# Shaping a nanobody against a Kosakonia DUF7480 protein

A glutamate stands out on one strand of our target, the DUF7480 domain-containing protein from Kosakonia: the starting nanobody's CDR2 loop lines up its backbone to hydrogen-bond with it. Every structure and outcome here is a computed prediction, with no affinity measurement behind it.

Target: MMKNAFALLLPLLLAGCPMGDRINMRIAQSTVVNNQLCVSVDKPDAREKILAVSVWDYSTTHYVYEKSYATAPQLLEPGKCISGLEAFAFKEGNKYNVSVRTGLRSYEARFAVSKQGNRLVVSALKN

Starting nanobody: DVQLVESGGGLVQPGGSLRLSCAASESISNIAEMAWYRQGPGEQRELVAVILFLGTTDYADSVKGRFTISRDNAKNMVYLLMSNLRPEDTAVYYCNRLAGEPWGQGTQVTVSS

Computed backbone of the complex, before any changes:
Amino acid sequence: MMKNAFALLLPLLLAGCPMGDRINMRIAQSTVVNNQLCVSVDKPDAREKILAVSVWDYSTTHYVYEKSYATAPQLLEPGKCISGLEAFAFKEGNKYNVSVRTGLRSYEARFAVSKQGNRLVVSALKN
Amino acid sequence: DVQLVESGGGLVQPGGSLRLSCAASESISNIAEMAWYRQGPGEQRELVAVILFLGTTDYADSVKGRFTISRDNAKNMVYLLMSNLRPEDTAVYYCNRLAGEPWGQGTQVTVSS
């Protein structure tokens, strides 16, 4: 009977997702640039501005970092690494969700962090 | 549908204080990013204060040091404590999710001698 296994998997999937604005959610990209985590958005709307970012840590199941831009919004430029995430030390072996709140929607990047030697590696997680 | 109802406005003299309240129809612990906005006569609505998931707050320069946003998740309430009020703080005040819609009726604050 798969009901108990399905029920256990369902809470884990929901607990692994931030409970932010699910209505207008799109995917943000995660990459490594200059050996640092880079979160970016490929196709924002014209003049779309960042209001807040937050980082959810799947290993602790709570938020571990946030930053407001709400009183001085920054332009969300296509493909550009979002400023402000460099203040957070993403740990090797951990999984994260980074949420980017704009005036229109949220963008979310889910990823695992690892290293190959001294090089930071990011692997996008399947939705 | 989350509904937000603002209250606590009124007429106050310059230098006075008011506390605005925002009652939510659902738990706000899952809505997370809450804000107060205001709209003065003939002006566009502007952000006044924000409170984020971890309780990080941010304020417009015009109110910094005088206004305090807070949240009580057990009561589904968001507050704006306003002190040292000035005539230019006269506006309809609105509570919403950060960049949210739709807007409620708001609560009028009038600062006049």

Numbering runs sequentially along each chain, not by an antibody scheme. The glutamate is target Glu66, and binder residues Phe53 to Thr56 engage it. Each mutant is made from, and compared with, the best design so far, called the parent.

## 1. Leu54Thr/Tyr59Asp

In CDR2, Leu54 lies along target Tyr63 to Glu66, while Tyr59 grazes target Thr71. The predicted binding call is much weaker than the parent. The pose shifts, Thr54 only brushes Glu66, and binder Gly55 and Thr56 lose their backbone bonds to it. Threonine may cover too little of the strand, although Asp59 could contribute.

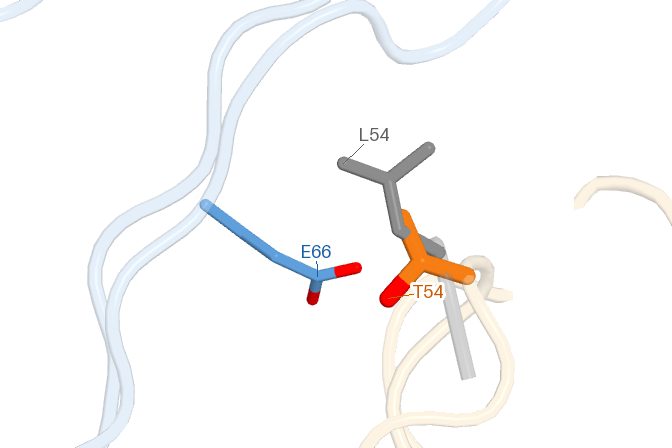
Leu54Thr near target Glu66, with the old binder laid onto the new pose; the old side chain is gray, the new one orange and target residues blue. Throughout, dashed lines are the polar contacts of just the one model drawn; the text follows the consensus of the predictions, so the two can differ.

## 2. Leu52His/Thr56Asn

CDR2 Leu52 rests against target Ala52, Glu66 and Ser68, and Thr56 bonds to Glu66 through both backbone and hydroxyl. The pair is predicted to be very detrimental to binding. No reliable pose emerges, so contacts cannot explain the loss, though burying a polar histidine may be costly.

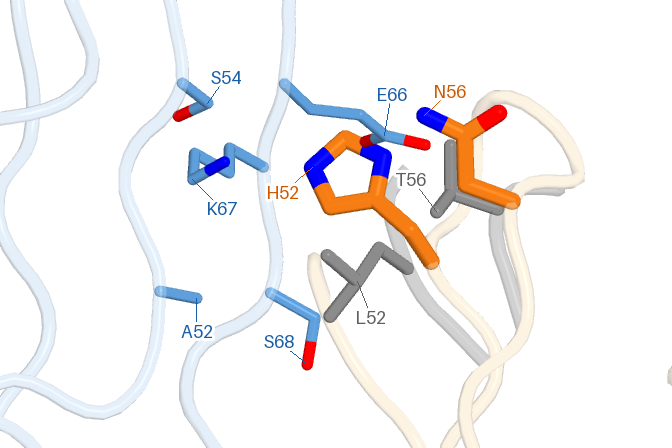
Leu52His/Thr56Asn laid onto the parent's pose, with target Ala52, Glu66 and Ser68.

## 3. Thr56Ile/Tyr59Asp

Binder Thr56 offers its hydroxyl to target Glu66, and Tyr59 sits at the rim by target Thr71. With these mutations in place, modelled binding is weaker than the parent's. Ile56 still touches Glu66 but makes no hydrogen bond, and binder Gly55 loses its bond too. New contacts from CDR1 Asn30 apparently cannot make up for a carboxylate deprived of its partners.

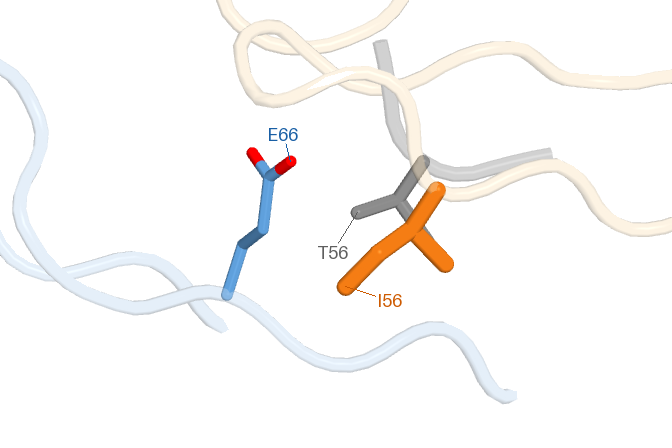
Thr56Ile beside target Glu66.

## 4. Val50Glu/Tyr59Leu

CDR2 Val50 meets target Ala70, while Tyr59 hardly reaches target Thr71. Following these mutations, we expect the target to be bound far worse. Glu50 keeps the Ala70 contact and hydrogen-bonds to target Ser68, but the pose moves and binder Leu52 leaves target Ala52. A new hydrogen bond may not repay the cost of stripping water from a charge.

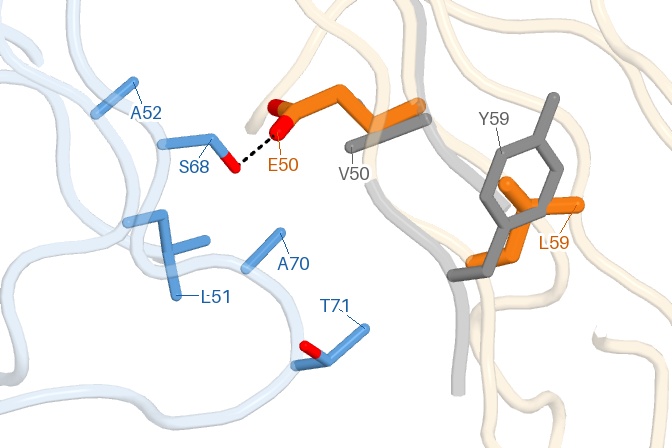
Val50Glu/Tyr59Leu with target Ser68, Ala70 and Thr71.

## 5. Phe53Val/Thr56Tyr

CDR2 Phe53 leans on target Ser54 and Tyr63, and Thr56 holds target Glu66. The computed call is greatly weakened binding. In a shifted pose, Val53 keeps Tyr63 but loses Ser54, and Tyr56 lies against target Ser68. Both retain backbone bonds to Glu66, so the missing threonine hydroxyl is a plausible cause, though not an isolated one.

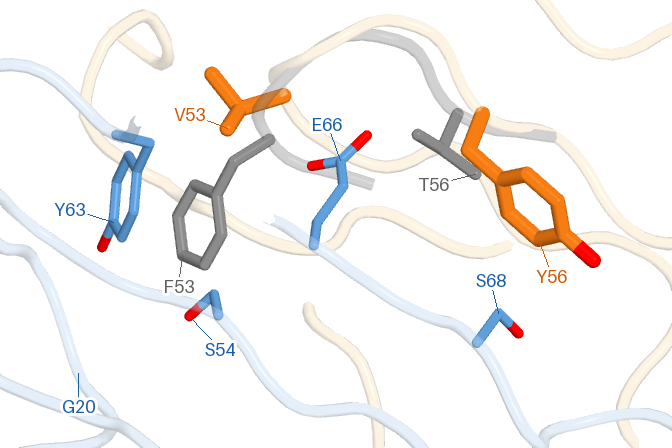
Phe53Val/Thr56Tyr with target Ser54, Tyr63, Glu66 and Ser68.

## 6. Phe53Gly/Asp58Ala

Binder Phe53 covers target Ser54 and Tyr63, while CDR2 Asp58 hydrogen-bonds to target Ser68 and Thr71. This combination is predicted to harm binding. Gly53 retains only its backbone bond to target Glu66, and Ala58 scarcely reaches its former partners. Their hydroxyls suit a carboxylate, so losing Asp58 probably matters, though glycine may also loosen the loop.

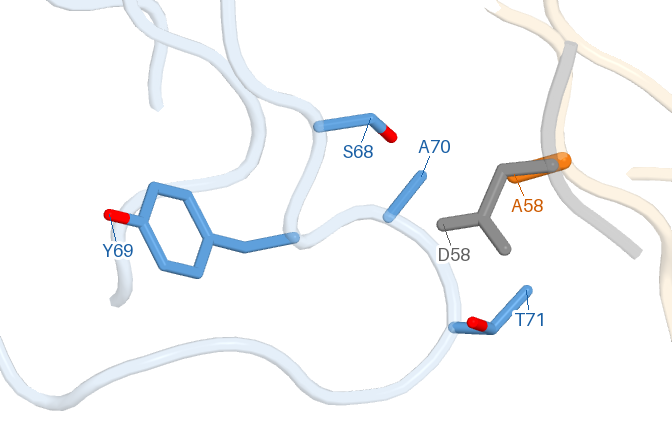
Asp58Ala beside target Ser68, Tyr69, Ala70 and Thr71.

## 7. Leu54His/Arg97Tyr

Binder Leu54 spans target Tyr63 to Glu66, and CDR3 Arg97 lightly touches target Asp21. With both replaced, predicted binding is far weaker than the parent's. The complex cannot be placed with confidence. Histidine may be a poor substitute for leucine's nonpolar surface, but we cannot separate that from the loss of arginine.

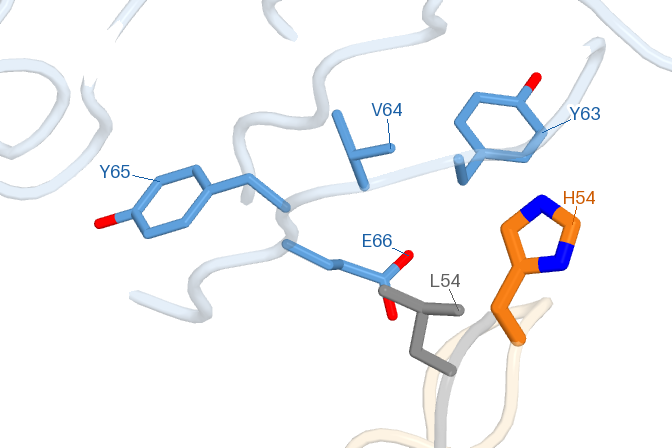
Leu54His with target Tyr63, Val64, Tyr65 and Glu66.

## 8. Thr56Ala/Arg97Gly

These mutations trim binder Thr56, a partner of target Glu66, and Arg97, which skims target Asp21. Afterwards, the target is expected to be bound much worse. There is no dependable pose to inspect. Chemically, alanine cannot replace the hydroxyl's hydrogen bond, and glycine could make CDR3 too flexible.

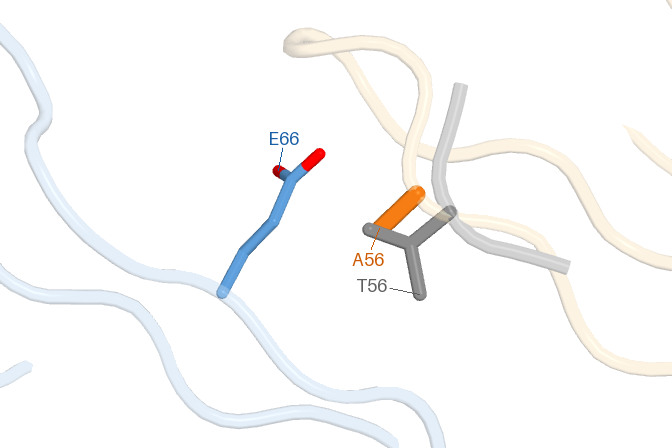
Thr56Ala beside target Glu66.

## 9. Gly55Ile/Leu98Tyr

CDR2 Gly55 makes a backbone bond to target Glu66, and CDR3 Leu98 contacts target Leu51. The prediction calls binding severely weakened, and the pose is uncertain. Glycine permits turns that a branched residue resists, so isoleucine may distort CDR2. Alternatively, tyrosine may fit poorly beside Leu51.

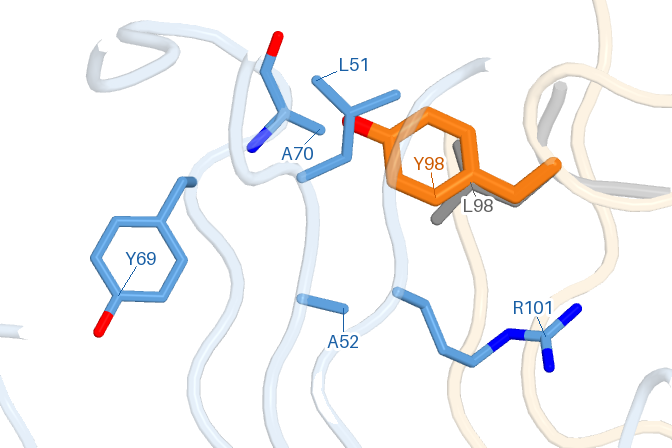
Leu98Tyr with target Leu51, Ala52, Tyr69, Ala70 and Arg101.

## 10. Leu52Met/Tyr59Phe

Binder Leu52 sits against target Ala52, Glu66 and Ser68, with Tyr59 at the margin near target Thr71. The pair is predicted to be roughly neutral for binding, and the parent stays. Met52 keeps leucine's contacts and adds target Lys67, Phe59 remains peripheral, and binder Asn30 gains contacts with target Met19, Trp56 and Tyr63. Both changes seem tolerated because they preserve approximate size and character. Notice that extra contacts need not improve a prediction.

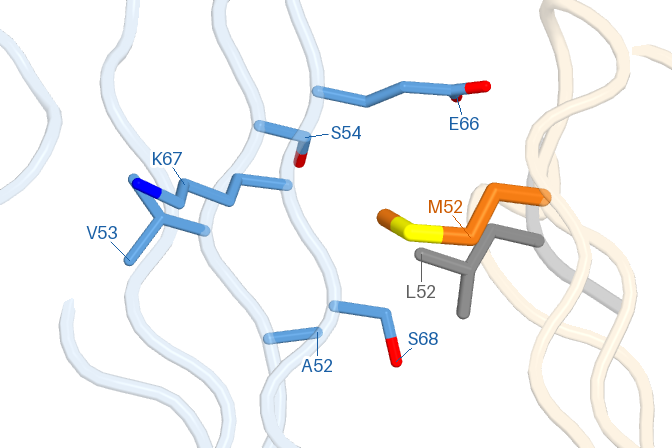
Leu52Met with target Ala52, Glu66, Lys67 and Ser68.

## 11. Leu54Thr/Tyr59Phe

Binder Leu54 follows the target strand from Tyr63 to Glu66, whereas Tyr59 only skirts target Thr71. With these substitutions, computed binding is far weaker, and no convincing pose forms. Tyr59Phe is tolerated in mutant 10, and Leu54Thr also fares badly in mutant 1, so suspicion falls mainly on the loss of leucine.

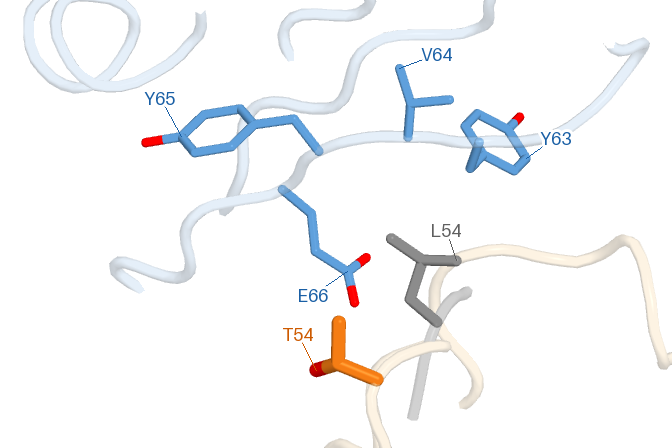
Leu54Thr with target Tyr63, Val64, Tyr65 and Glu66.

## 12. Asn30Gln/Leu54Tyr

CDR1 Asn30 has no steady target contact in the parent, while Leu54 covers target Tyr63 to Glu66. Following these mutations, the target is predicted to be bound far worse. Gln30 reaches target Trp56, and Tyr54 hydrogen-bonds to the backbone of Tyr63 but loses target Tyr65. The pose shifts, and binder Gly55 releases Glu66. Since both smaller and larger replacements accompany losses, position 54 may depend on leucine's particular shape.

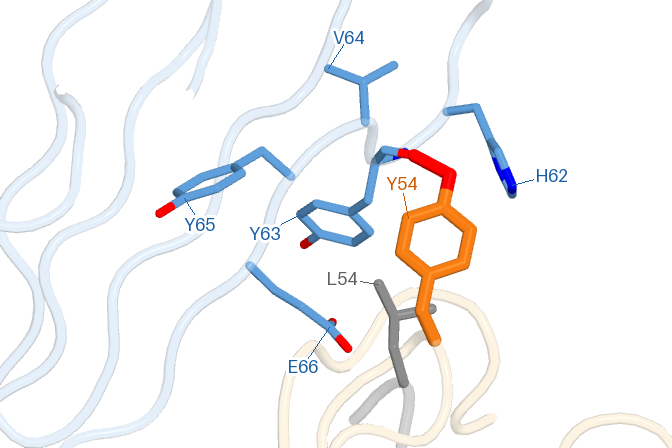
Leu54Tyr alongside target His62 to Glu66.

## 13. Glu33Tyr/Gly100Ala

CDR1 Glu33 forms a salt bridge with target Arg101, and CDR3 Gly100 has no consistent contact. The predicted call is improved binding, and this mutant becomes the parent.

In a shifted pose, Tyr33 nestles against target Asp21, Ala52, Ser54 and Arg101, with a hydrogen bond to Ser54 and a backbone bond to Asp21. Ala100 meets target Ile23, and binder Ala32 gains contacts with target Asp21 and Tyr63. A ring that fills space while placing a hydroxyl may be worth more than the salt bridge, although the alanine may share the credit.

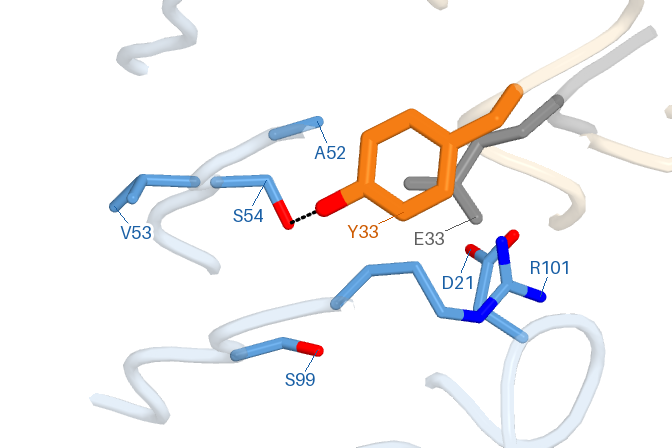
Glu33Tyr among target Asp21, Ala52, Ser54, Ser99 and Arg101.

## 14. Ala32Pro/Phe53Ala

In the new parent, CDR1 Ala32 and CDR2 Phe53 both touch target Tyr63, and make backbone bonds to target Asp21 and Glu66, respectively. The pair is predicted to benefit binding, and both mutations are carried forward.

Pro32 and Ala53 still meet Tyr63; the Glu66 bond survives, while the Asp21 bond goes. Binder Val2 now contacts target Met19, binder Glu26 forms a salt bridge with target Arg22, and binder Asn30 bonds to the backbone of target Cys17. Binder Leu47 loses target Thr71, and binder Arg97 loses a backbone bond to target Arg101. Proline may stiffen CDR1 while alanine gives it room to settle, but neither effect is isolated.

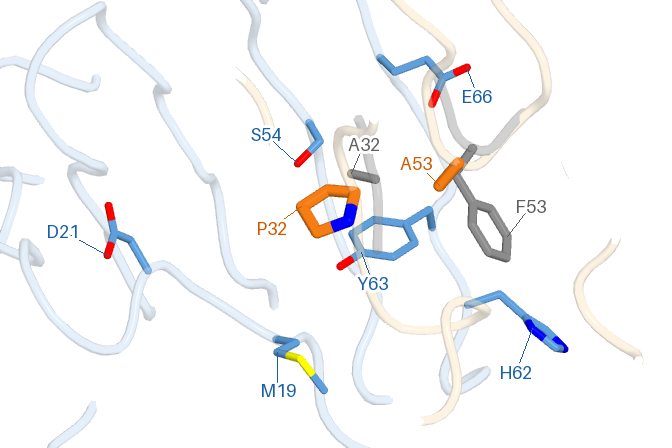
Ala32Pro/Phe53Ala with target Met19, Asp21, Ser54, Tyr63 and Glu66.

## 15. Tyr33Val/Leu98Arg

Binder Tyr33 now lies against target Ala52, Val53, Ser54 and Arg101, hydrogen-bonding to target Ser54 and Ser99. Binder Leu98 touches target Leu51 and Arg101. With these mutations in place, modelled binding is far weaker than the parent's. Val33 keeps only Arg101, and Arg98 gives up Leu51 for a salt bridge with target Asp21. The contacts from binder Val2 to target Met19 and binder Glu26 to target Arg22 also go. The new charge pair probably cannot replace the lost packing and hydrogen bonds.

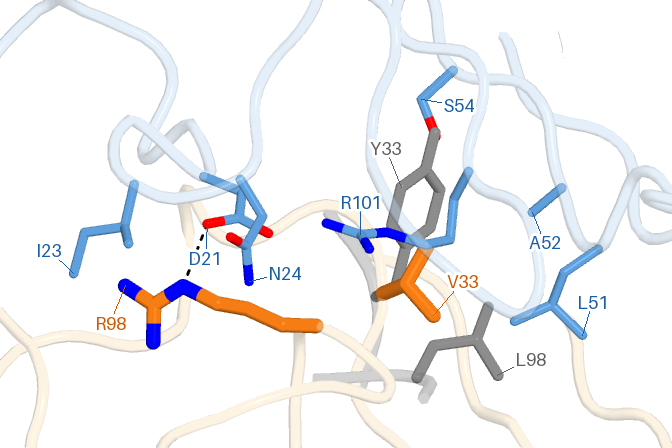
Tyr33Val/Leu98Arg with target Asp21, Leu51, Ala52, Ser54 and Arg101.

## 16. Leu54Ile/Thr56Tyr

Binder Leu54 still lines target Tyr63 to Glu66, and Thr56 still bonds to that glutamate. Following these mutations, we expect the target to be bound much worse. No trustworthy pose shows why. Isoleucine branches closer to the backbone and may fit poorly, but Thr56Tyr also accompanies a large loss in mutant 5, so either could be responsible.

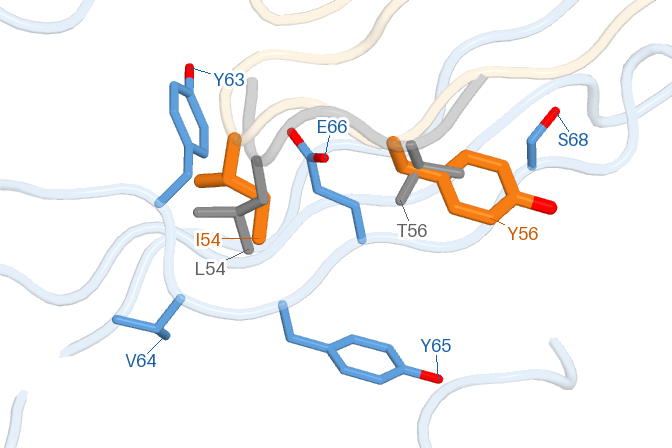
Leu54Ile/Thr56Tyr with target Tyr63 to Glu66 and Ser68.

## What this target asks of a binder

The best design is mutant 14, which carries Ala32Pro/Glu33Tyr/Phe53Ala/Gly100Ala. It has a confidently modelled interface and is predicted to bind far better than the starting nanobody.

Final nanobody: DVQLVESGGGLVQPGGSLRLSCAASESISNIPYMAWYRQGPGEQRELVAVILALGTTDYADSVKGRFTISRDNAKNMVYLLMSNLRPEDTAVYYCNRLAAEPWGQGTQVTVSS

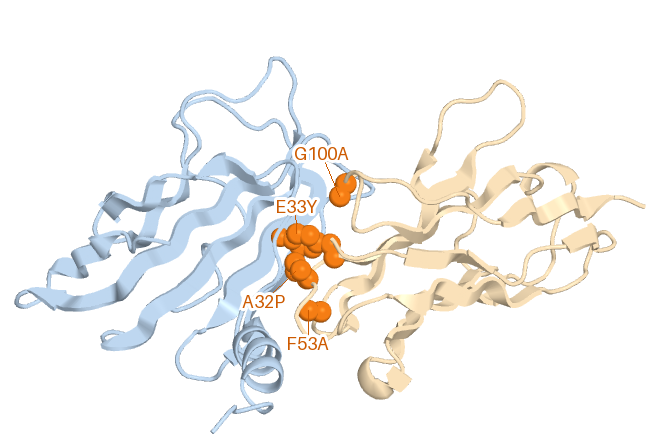
The whole final complex, with the target pale blue, the binder pale orange and side chains that differ from the start as orange spheres.

Because the mutations come in pairs, lessons about single positions are inferences. In CDR2, the predictions favor a backbone that stays bonded to target Glu66, with leucine at 54 along the strand, glycine at 55 and threonine's hydroxyl at 56. Binder Asp58 suits the hydroxyls of target Ser68 and Thr71. Nonpolar side chains suit binder positions 50 and 52, with methionine tolerated at 52, and position 53 needs no ring when Pro32 and Tyr33 are present.

Beyond CDR2, they favor tyrosine at binder position 33, where it can pack against target Arg101 and bond to target Ser54 and Ser99. Proline at 32, leucine at 98 against target Leu51, and alanine at 100 complete the preferred binder.

The predictions argue against reshaping binder Leu54, replacing Thr56, or putting a charge at 50 or 98 for the sake of a new polar contact. They favor adding close packing through CDR1 while leaving CDR2's hold on the target glutamate intact.